# Reading the interface of a minibinder against adenosylcobinamide kinase

The starting design was an 88-residue minibinder that laid its first two helices against a largely helical face of bacterial adenosylcobinamide kinase. Every structure described here was a computed model of target and binder, and every outcome was predicted from those models rather than measured.

Target sequence: MTTTLVLGGPRSGKSRHAEALLSHHPQVTFVATHRAPDPGKDPDLATRVARHQERRPKHWRTVETLDLTRALLASRQPVLIDDLGGWLRGTLEEEMLWSHPHRARQLVEDRLDELSVALRAVPFDIVTVTDDPSWARLPDSPAERLYVDLLAQVNHRVSAVSMRVYAAMAGRVLDLSASPVVGVV

Starting binder sequence: SGNKIFELFVESYKEEAAKMPPAPKANLMTAMQVLLQVIKKNKRRVQAQPPTPENKRKIKMYKAQEKKLKALMADLRRMMENDAAAAQ

Structure prediction before any mutation:
Amino acid sequence: MTTTLVLGGPRSGKSRHAEALLSHHPQVTFVATHRAPDPGKDPDLATRVARHQERRPKHWRTVETLDLTRALLASRQPVLIDDLGGWLRGTLEEEMLWSHPHRARQLVEDRLDELSVALRAVPFDIVTVTDDPSWARLPDSPAERLYVDLLAQVNHRVSAVSMRVYAAMAGRVLDLSASPVVGVV
Amino acid sequence: SGNKIFELFVESYKEEAAKMPPAPKANLMTAMQVLLQVIKKNKRRVQAQPPTPENKRKIKMYKAQEKKLKALMADLRRMMENDAAAAQ
């Protein structure tokens, strides 16, 4: 069993690579960190979600949730989490914490403590997809600065417990799995 | 909250630990050690707050979770020792 993190920028191919890593399993639980979009409210999101769903193997089970730790501990099959950026944005929105950075940081730390336990505990393959904030525009609002700071923390914590780490860039995949964790030489 | 994750973990343990091959049990032991440190961290945070009735109940809860988790870790250790003996 292997825990893998795949990171990349927009349209990097990170989700396609994550799906390929699990394609040999007969069953996979896909954890979608976004709610089913309202086409009347956000038609562009609804179109992107539909295209993404068409690409996935039809027999994979989809669970739409922000409760990643419960999804992992309840699963008896390999899990693909797509993605940590959506989980972070959705969590801050649901808890109304965009304007409360100290509370947001504490909540995220607590959730990462729980997630770190679940990622180590389960006896099946896990692939987690995340955004690389270094691909984003420089943040120009307090909310975006908070998001970038917290996402970096999320990525560092999940990378530290992942046996495999891949970066998708320019249609290629860089294997970081043997690279030292920052601060360890 | 922290109470929900602990109960979910215990249910997962009950369903999966005895079925695990030997190698995954080592990963599970590591996860339990991390969970124990999370429980201790949360307990210390509440201990640093005023000792309201609510905070006293939380500390009691964390102490009970520590005790239960240590018992499960001892149980898992015995399973790992049995696996090693069977491999001889």

Along binder helix 1, Ile5 and Leu8 lay against the target around Thr69 and Arg70, Phe9 met target Val117 and Ala121, and Glu15 and Glu16 formed salt bridges with target Arg76. Binder Met20, in the following loop, rested on target Pro123. Helix 2 ran from target Met1 past Ala121, Arg120 and Val117 to an acidic patch, where binder Lys41 paired with target Glu109 and Asp113, and binder Arg45 with target Asp110.

Each mutant carried one binder mutation and was compared with the running best, initially the starting design. A mutation was carried forward only if it came out ahead.

## 1. Val34Trp

Val34Trp was computed to be strongly unfavorable. In the middle of helix 2, the valine had nestled against target Val117 and Arg120. Tryptophan kept Arg120 but met target Ser116 in place of Val117, suggesting that its large ring could not settle into the same space.

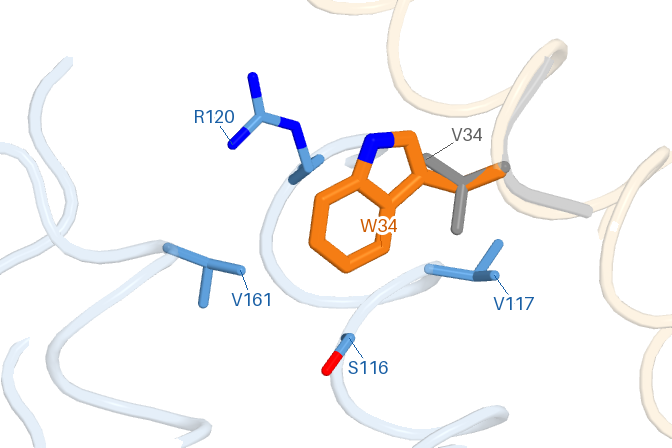
Val34Trp, with the old side chain in gray, the new one in orange, and target Ser116, Val117, Arg120 and Val161 in blue. Here and below, any dashes link polar atoms that lie close in one sampled model; some don't hold up in repeat predictions, and the text doesn't count them.

## 2. Glu15Tyr

Glu15Tyr came out about level in the prediction. On helix 1, the salt bridge to target Arg76 gave way to tyrosine lying against that arginine, while binder Ser12 gained contact with target Leu73. The new packing may have offset the lost charge pair.

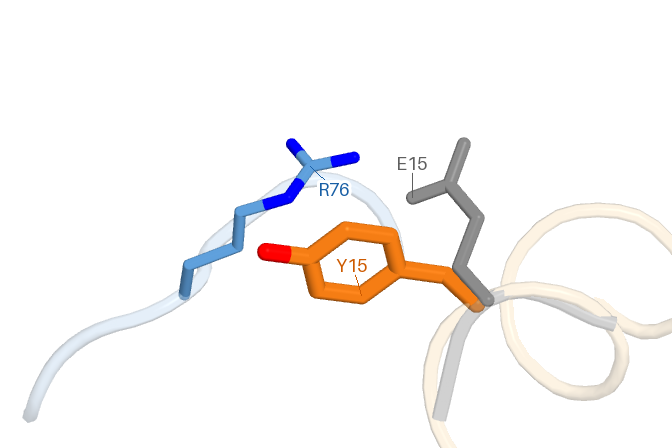
Glu15Tyr beside target Arg76.

## 3. Ile5Asn

With Ile5Asn, predicted binding was essentially unchanged. Isoleucine, early in helix 1, had touched target Thr69 and Glu114, whereas the polar asparagine kept only Thr69. Elsewhere, binder Phe9 reached target Leu73 and binder Lys41 lost its bridge to target Glu109, so gains and losses may have balanced.

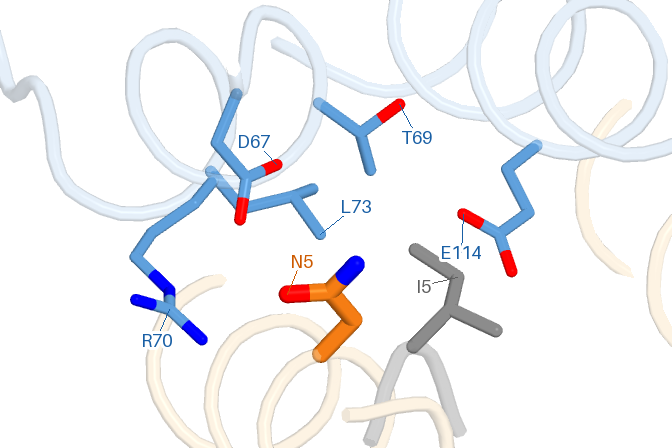
Ile5Asn among target Asp67, Thr69, Arg70, Leu73 and Glu114.

## 4. Arg45Asp

The Arg45Asp mutant was expected to be a much weaker binder. The helix 2 arginine had paired with target Asp110, but aspartate found no lasting partner. Binder Lys41 also lost its bridges to target Glu109 and Asp113, and binder Phe9 left target Val117. A negative charge facing this acidic patch was probably repelled.

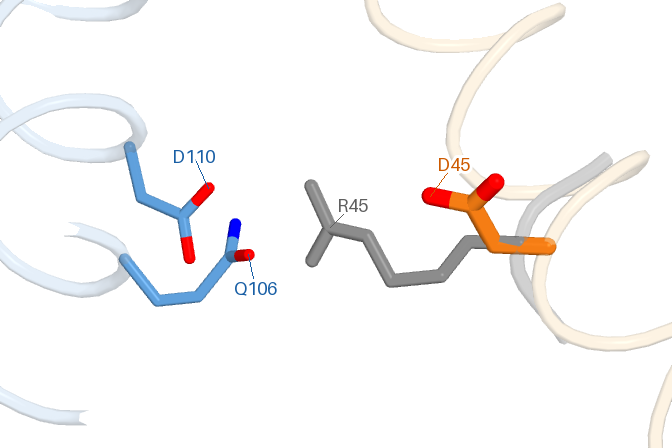
Arg45Asp with target Gln106 and Asp110.

## 5. Phe9Tyr

Phe9Tyr came out behind in the prediction. The helix 1 ring stayed against target Ala121 but lost Val117. Binder Glu15 also parted from target Arg76, and binder Met20 from target Pro123. Tyrosine adds only a hydroxyl, which may have been hard to accommodate against this nonpolar surface.

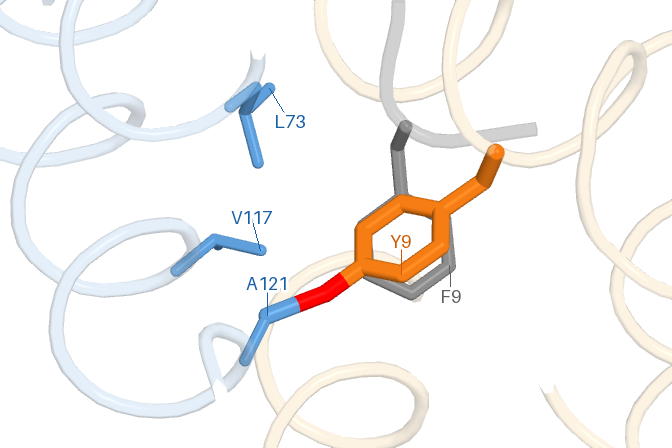
Phe9Tyr near target Leu73, Val117 and Ala121.

## 6. Asn27His

Asn27His was computed to be unfavorable. Both side chains touched target Met1 from the early part of helix 2. Although binder Arg45 gained contact with target Gln106, binder Met20 and Leu28 came away from target Pro123 and Ala121, respectively. The bulkier ring may have nudged this end of the binder outward.

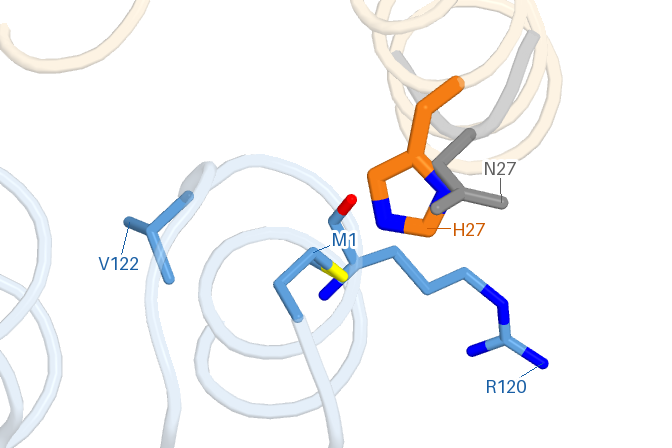
Asn27His alongside target Met1, Arg120 and Val122.

## 7. Leu28Ser

For Leu28Ser, the expectation was a weaker binder. Leucine had covered target Ala121 from helix 2, while serine made no stable contact. Binder Phe9 also lost target Val117, and binder Met20 lost target Pro123. The short polar side chain apparently left a gap in the hydrophobic interface.

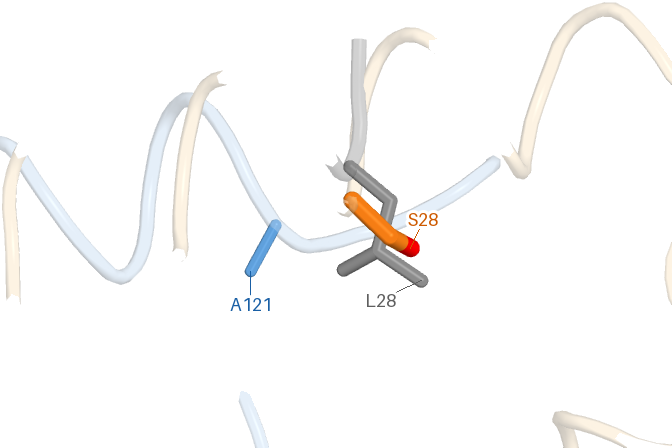
Leu28Ser with target Ala121.

## 8. Arg45Ala

Arg45Ala came out far behind in the prediction. The bridge to target Asp110 vanished with nothing in its place, and binder Phe9 slipped off target Val117. Since alanine is uncharged, losing the arginine appeared costly even without the repulsion proposed for aspartate.

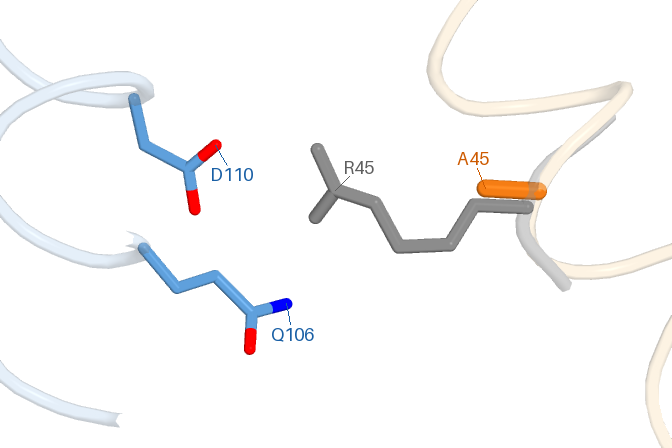
Arg45Ala near target Gln106 and Asp110.

## 9. Asn27Pro

The Asn27Pro mutant was expected to be a weaker binder. Proline gave up target Met1 and only grazed target Arg120. As with histidine, binder Met20 and Leu28 lost target Pro123 and Ala121. Proline can distort a helix, but the shared losses suggested that both replacements disturbed the seating of neighboring residues.

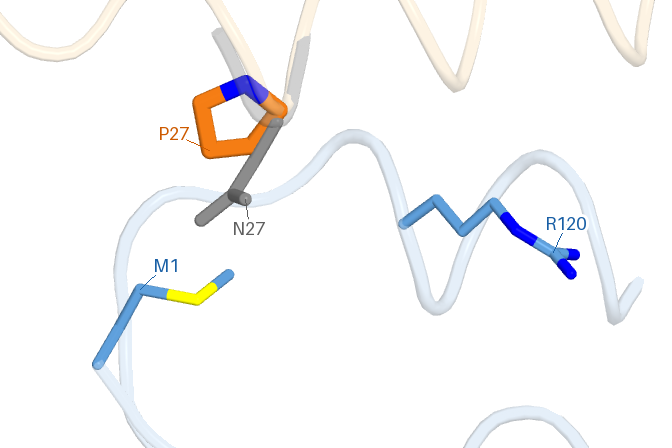
Asn27Pro beside target Met1 and Arg120.

## 10. Glu16Met

Glu16Met was computed to be favorable, and this mutant replaced the starting design as the running best. The helix 1 glutamate had lain against target Arg76 and formed a salt bridge with it. Methionine merely brushed target Ala121 and Pro123, while binder Phe9 lost contact with that alanine. A flexible nonpolar chain may have suited these surroundings, but the contacts alone did not explain the gain.

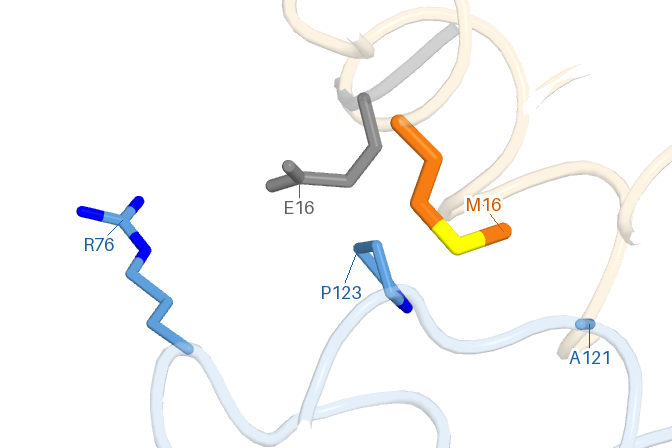
Glu16Met among target Arg76, Ala121 and Pro123.

## 11. Val38Asp

Val38Asp came out behind the new running best in the prediction. The helix 2 position shifted from target Asp113 to Val117. Binder Lys4 gained a bridge to target Glu114 and binder Ile5 reached target Leu73, but binder Met20, Leu28 and Ala31 lost target Pro123, Ala121 and Arg120, respectively. Repulsion between the new aspartate and target Asp113 plausibly displaced the binder.

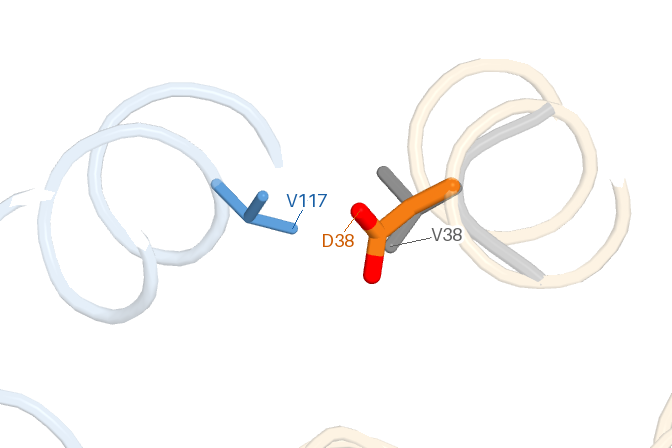
Val38Asp near target Val117, with the old binder superimposed on the new pose.

## 12. Glu15Leu

Glu15Leu was computed to be roughly neutral. Leucine leaned against target Arg76 where glutamate had formed a salt bridge, and binder Met16 settled onto target Pro123. Together with the tyrosine mutant, this suggested that packing against the arginine served about as well as pairing with its charge.

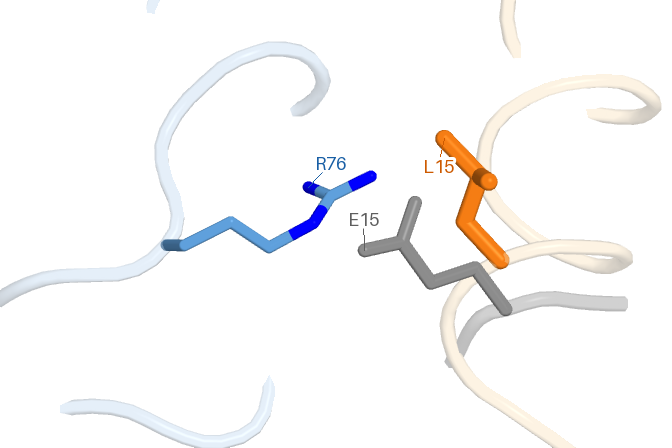
Glu15Leu with target Arg76.

## 13. Met16Leu

Met16Leu was expected to give a weaker binder. Leucine sat more firmly on target Pro123, where methionine had only skimmed that residue and Ala121, so the contacts offered no clear explanation. Methionine's unbranched, more adaptable chain may have mattered.

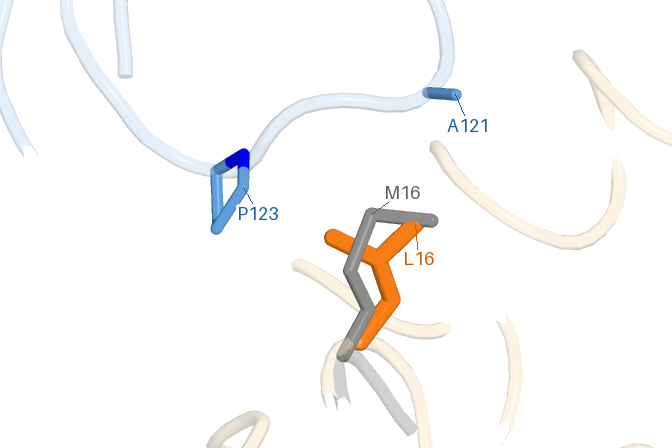
Met16Leu beside target Ala121 and Pro123.

## 14. Leu28Ile

In the prediction, Leu28Ile came out behind. Isoleucine lost leucine's hold on target Ala121 and found no other, although binder Phe9 regained that alanine and binder Met16 closed onto target Pro123. With serine and isoleucine both missing this contact, leucine's shape seemed to count as well as its hydrophobicity.

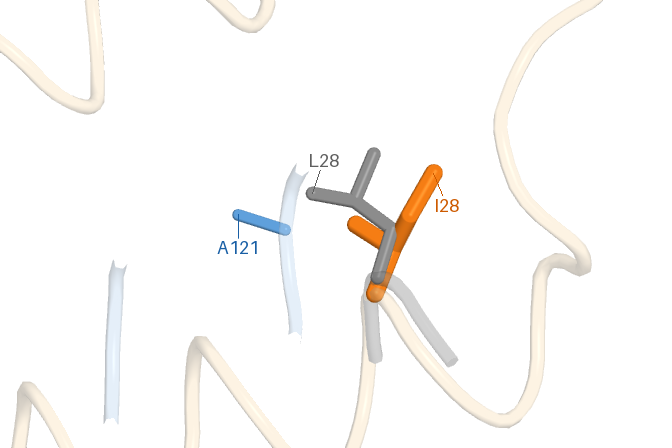
Leu28Ile near target Ala121.

## 15. Arg45Ser

Arg45Ser was computed to be unfavorable. The bridge to target Asp110 disappeared, and serine formed no persistent contact. No other contacts changed, which strengthened the inference that the long, positively charged side chain was valuable in itself.

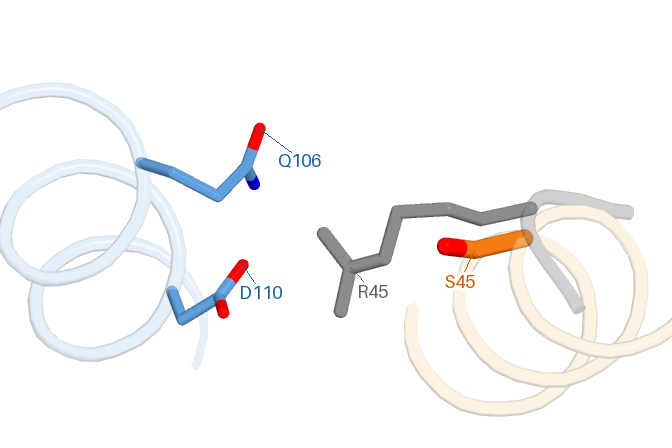
Arg45Ser alongside target Gln106 and Asp110.

## 16. Lys4Tyr

Lys4Tyr was expected to bind about as well as the running best, in which this helix 1 lysine formed a salt bridge with target Asp67. Tyrosine instead hydrogen-bonded to target Asp67 and Arg70 and lay along the arginine. The exchange appeared to be an even one.

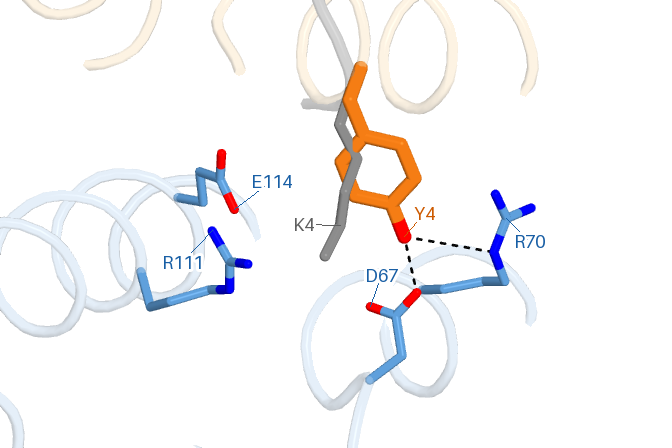
Lys4Tyr among target Asp67, Arg70, Arg111 and Glu114.

## 17. Ala31Val

Ala31Val was computed to be highly unfavorable. The helix 2 alanine had fitted against target Arg120 and Ala121. With valine, the binder could not be placed reliably, so there were no new contacts to interpret. A branched side chain was probably too large for so close an approach.

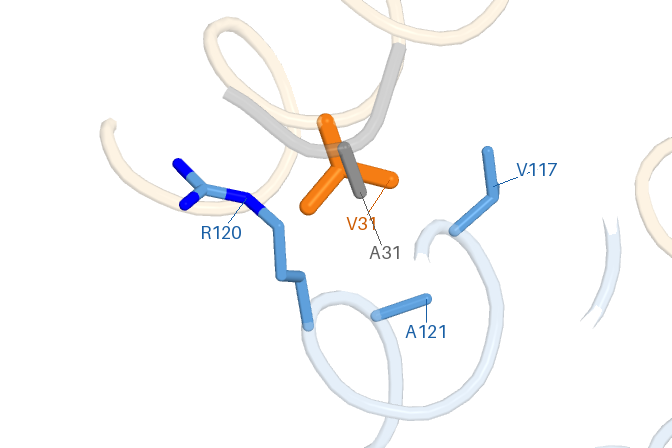
Ala31Val with target Val117, Arg120 and Ala121.

## 18. Ser12Phe

Ser12Phe came out ahead in the prediction and became the running best. From helix 1, serine had scarcely reached target Leu73, whereas phenylalanine spread across target Leu73, Ala121, Val122 and Pro123. Binder Met16 also gained contact with target Arg76 and Phe124. The ring likely covered a hydrophobic patch that serine had left open.

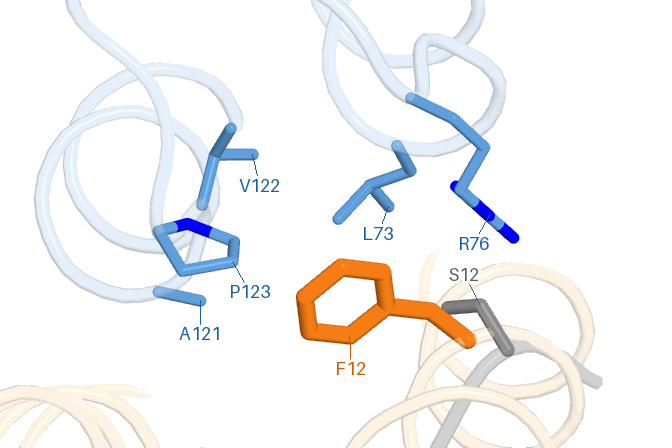
Ser12Phe among target Leu73, Arg76, Ala121, Val122 and Pro123.

## The final design

The best design overall carried Glu16Met and Ser12Phe. It was expected to be a much stronger binder than the starting design, and its interface was modeled with confidence.

Final binder sequence: SGNKIFELFVEFYKEMAAKMPPAPKANLMTAMQVLLQVIKKNKRRVQAQPPTPENKRKIKMYKAQEKKLKALMADLRRMMENDAAAAQ

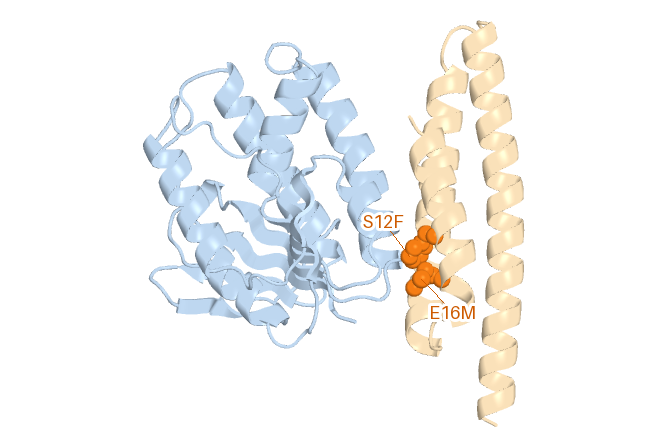
The final complex, with the target in pale blue, the binder in pale orange, and the Ser12Phe and Glu16Met side chains as orange spheres.

## What this target wants from a binder

The predictions favored a closely fitted hydrophobic center over target Leu73, Val117 and Ala121 through Phe124. On binder helix 1, this meant phenylalanine at positions 9 and 12, and methionine rather than glutamate or leucine at 16. On helix 2, it meant leucine at 28, a small alanine at 31 and compact valines at 34 and 38, with asparagine preferred to histidine or proline at 27.

At the target's acidic patch, the predictions favored positive charge, most clearly binder Arg45 opposite target Asp110. Binder Lys41 bridged to the same patch, though it was never mutated. Binder positions 4, 5 and 15 tolerated the replacements tried.

The changes to avoid in the binder, according to the predictions, were extra bulk at 31 or 34, a hydroxyl on the ring at 9, a shorter or differently branched side chain at 28, negative charge at 38 or 45, and loss of the arginine at 45.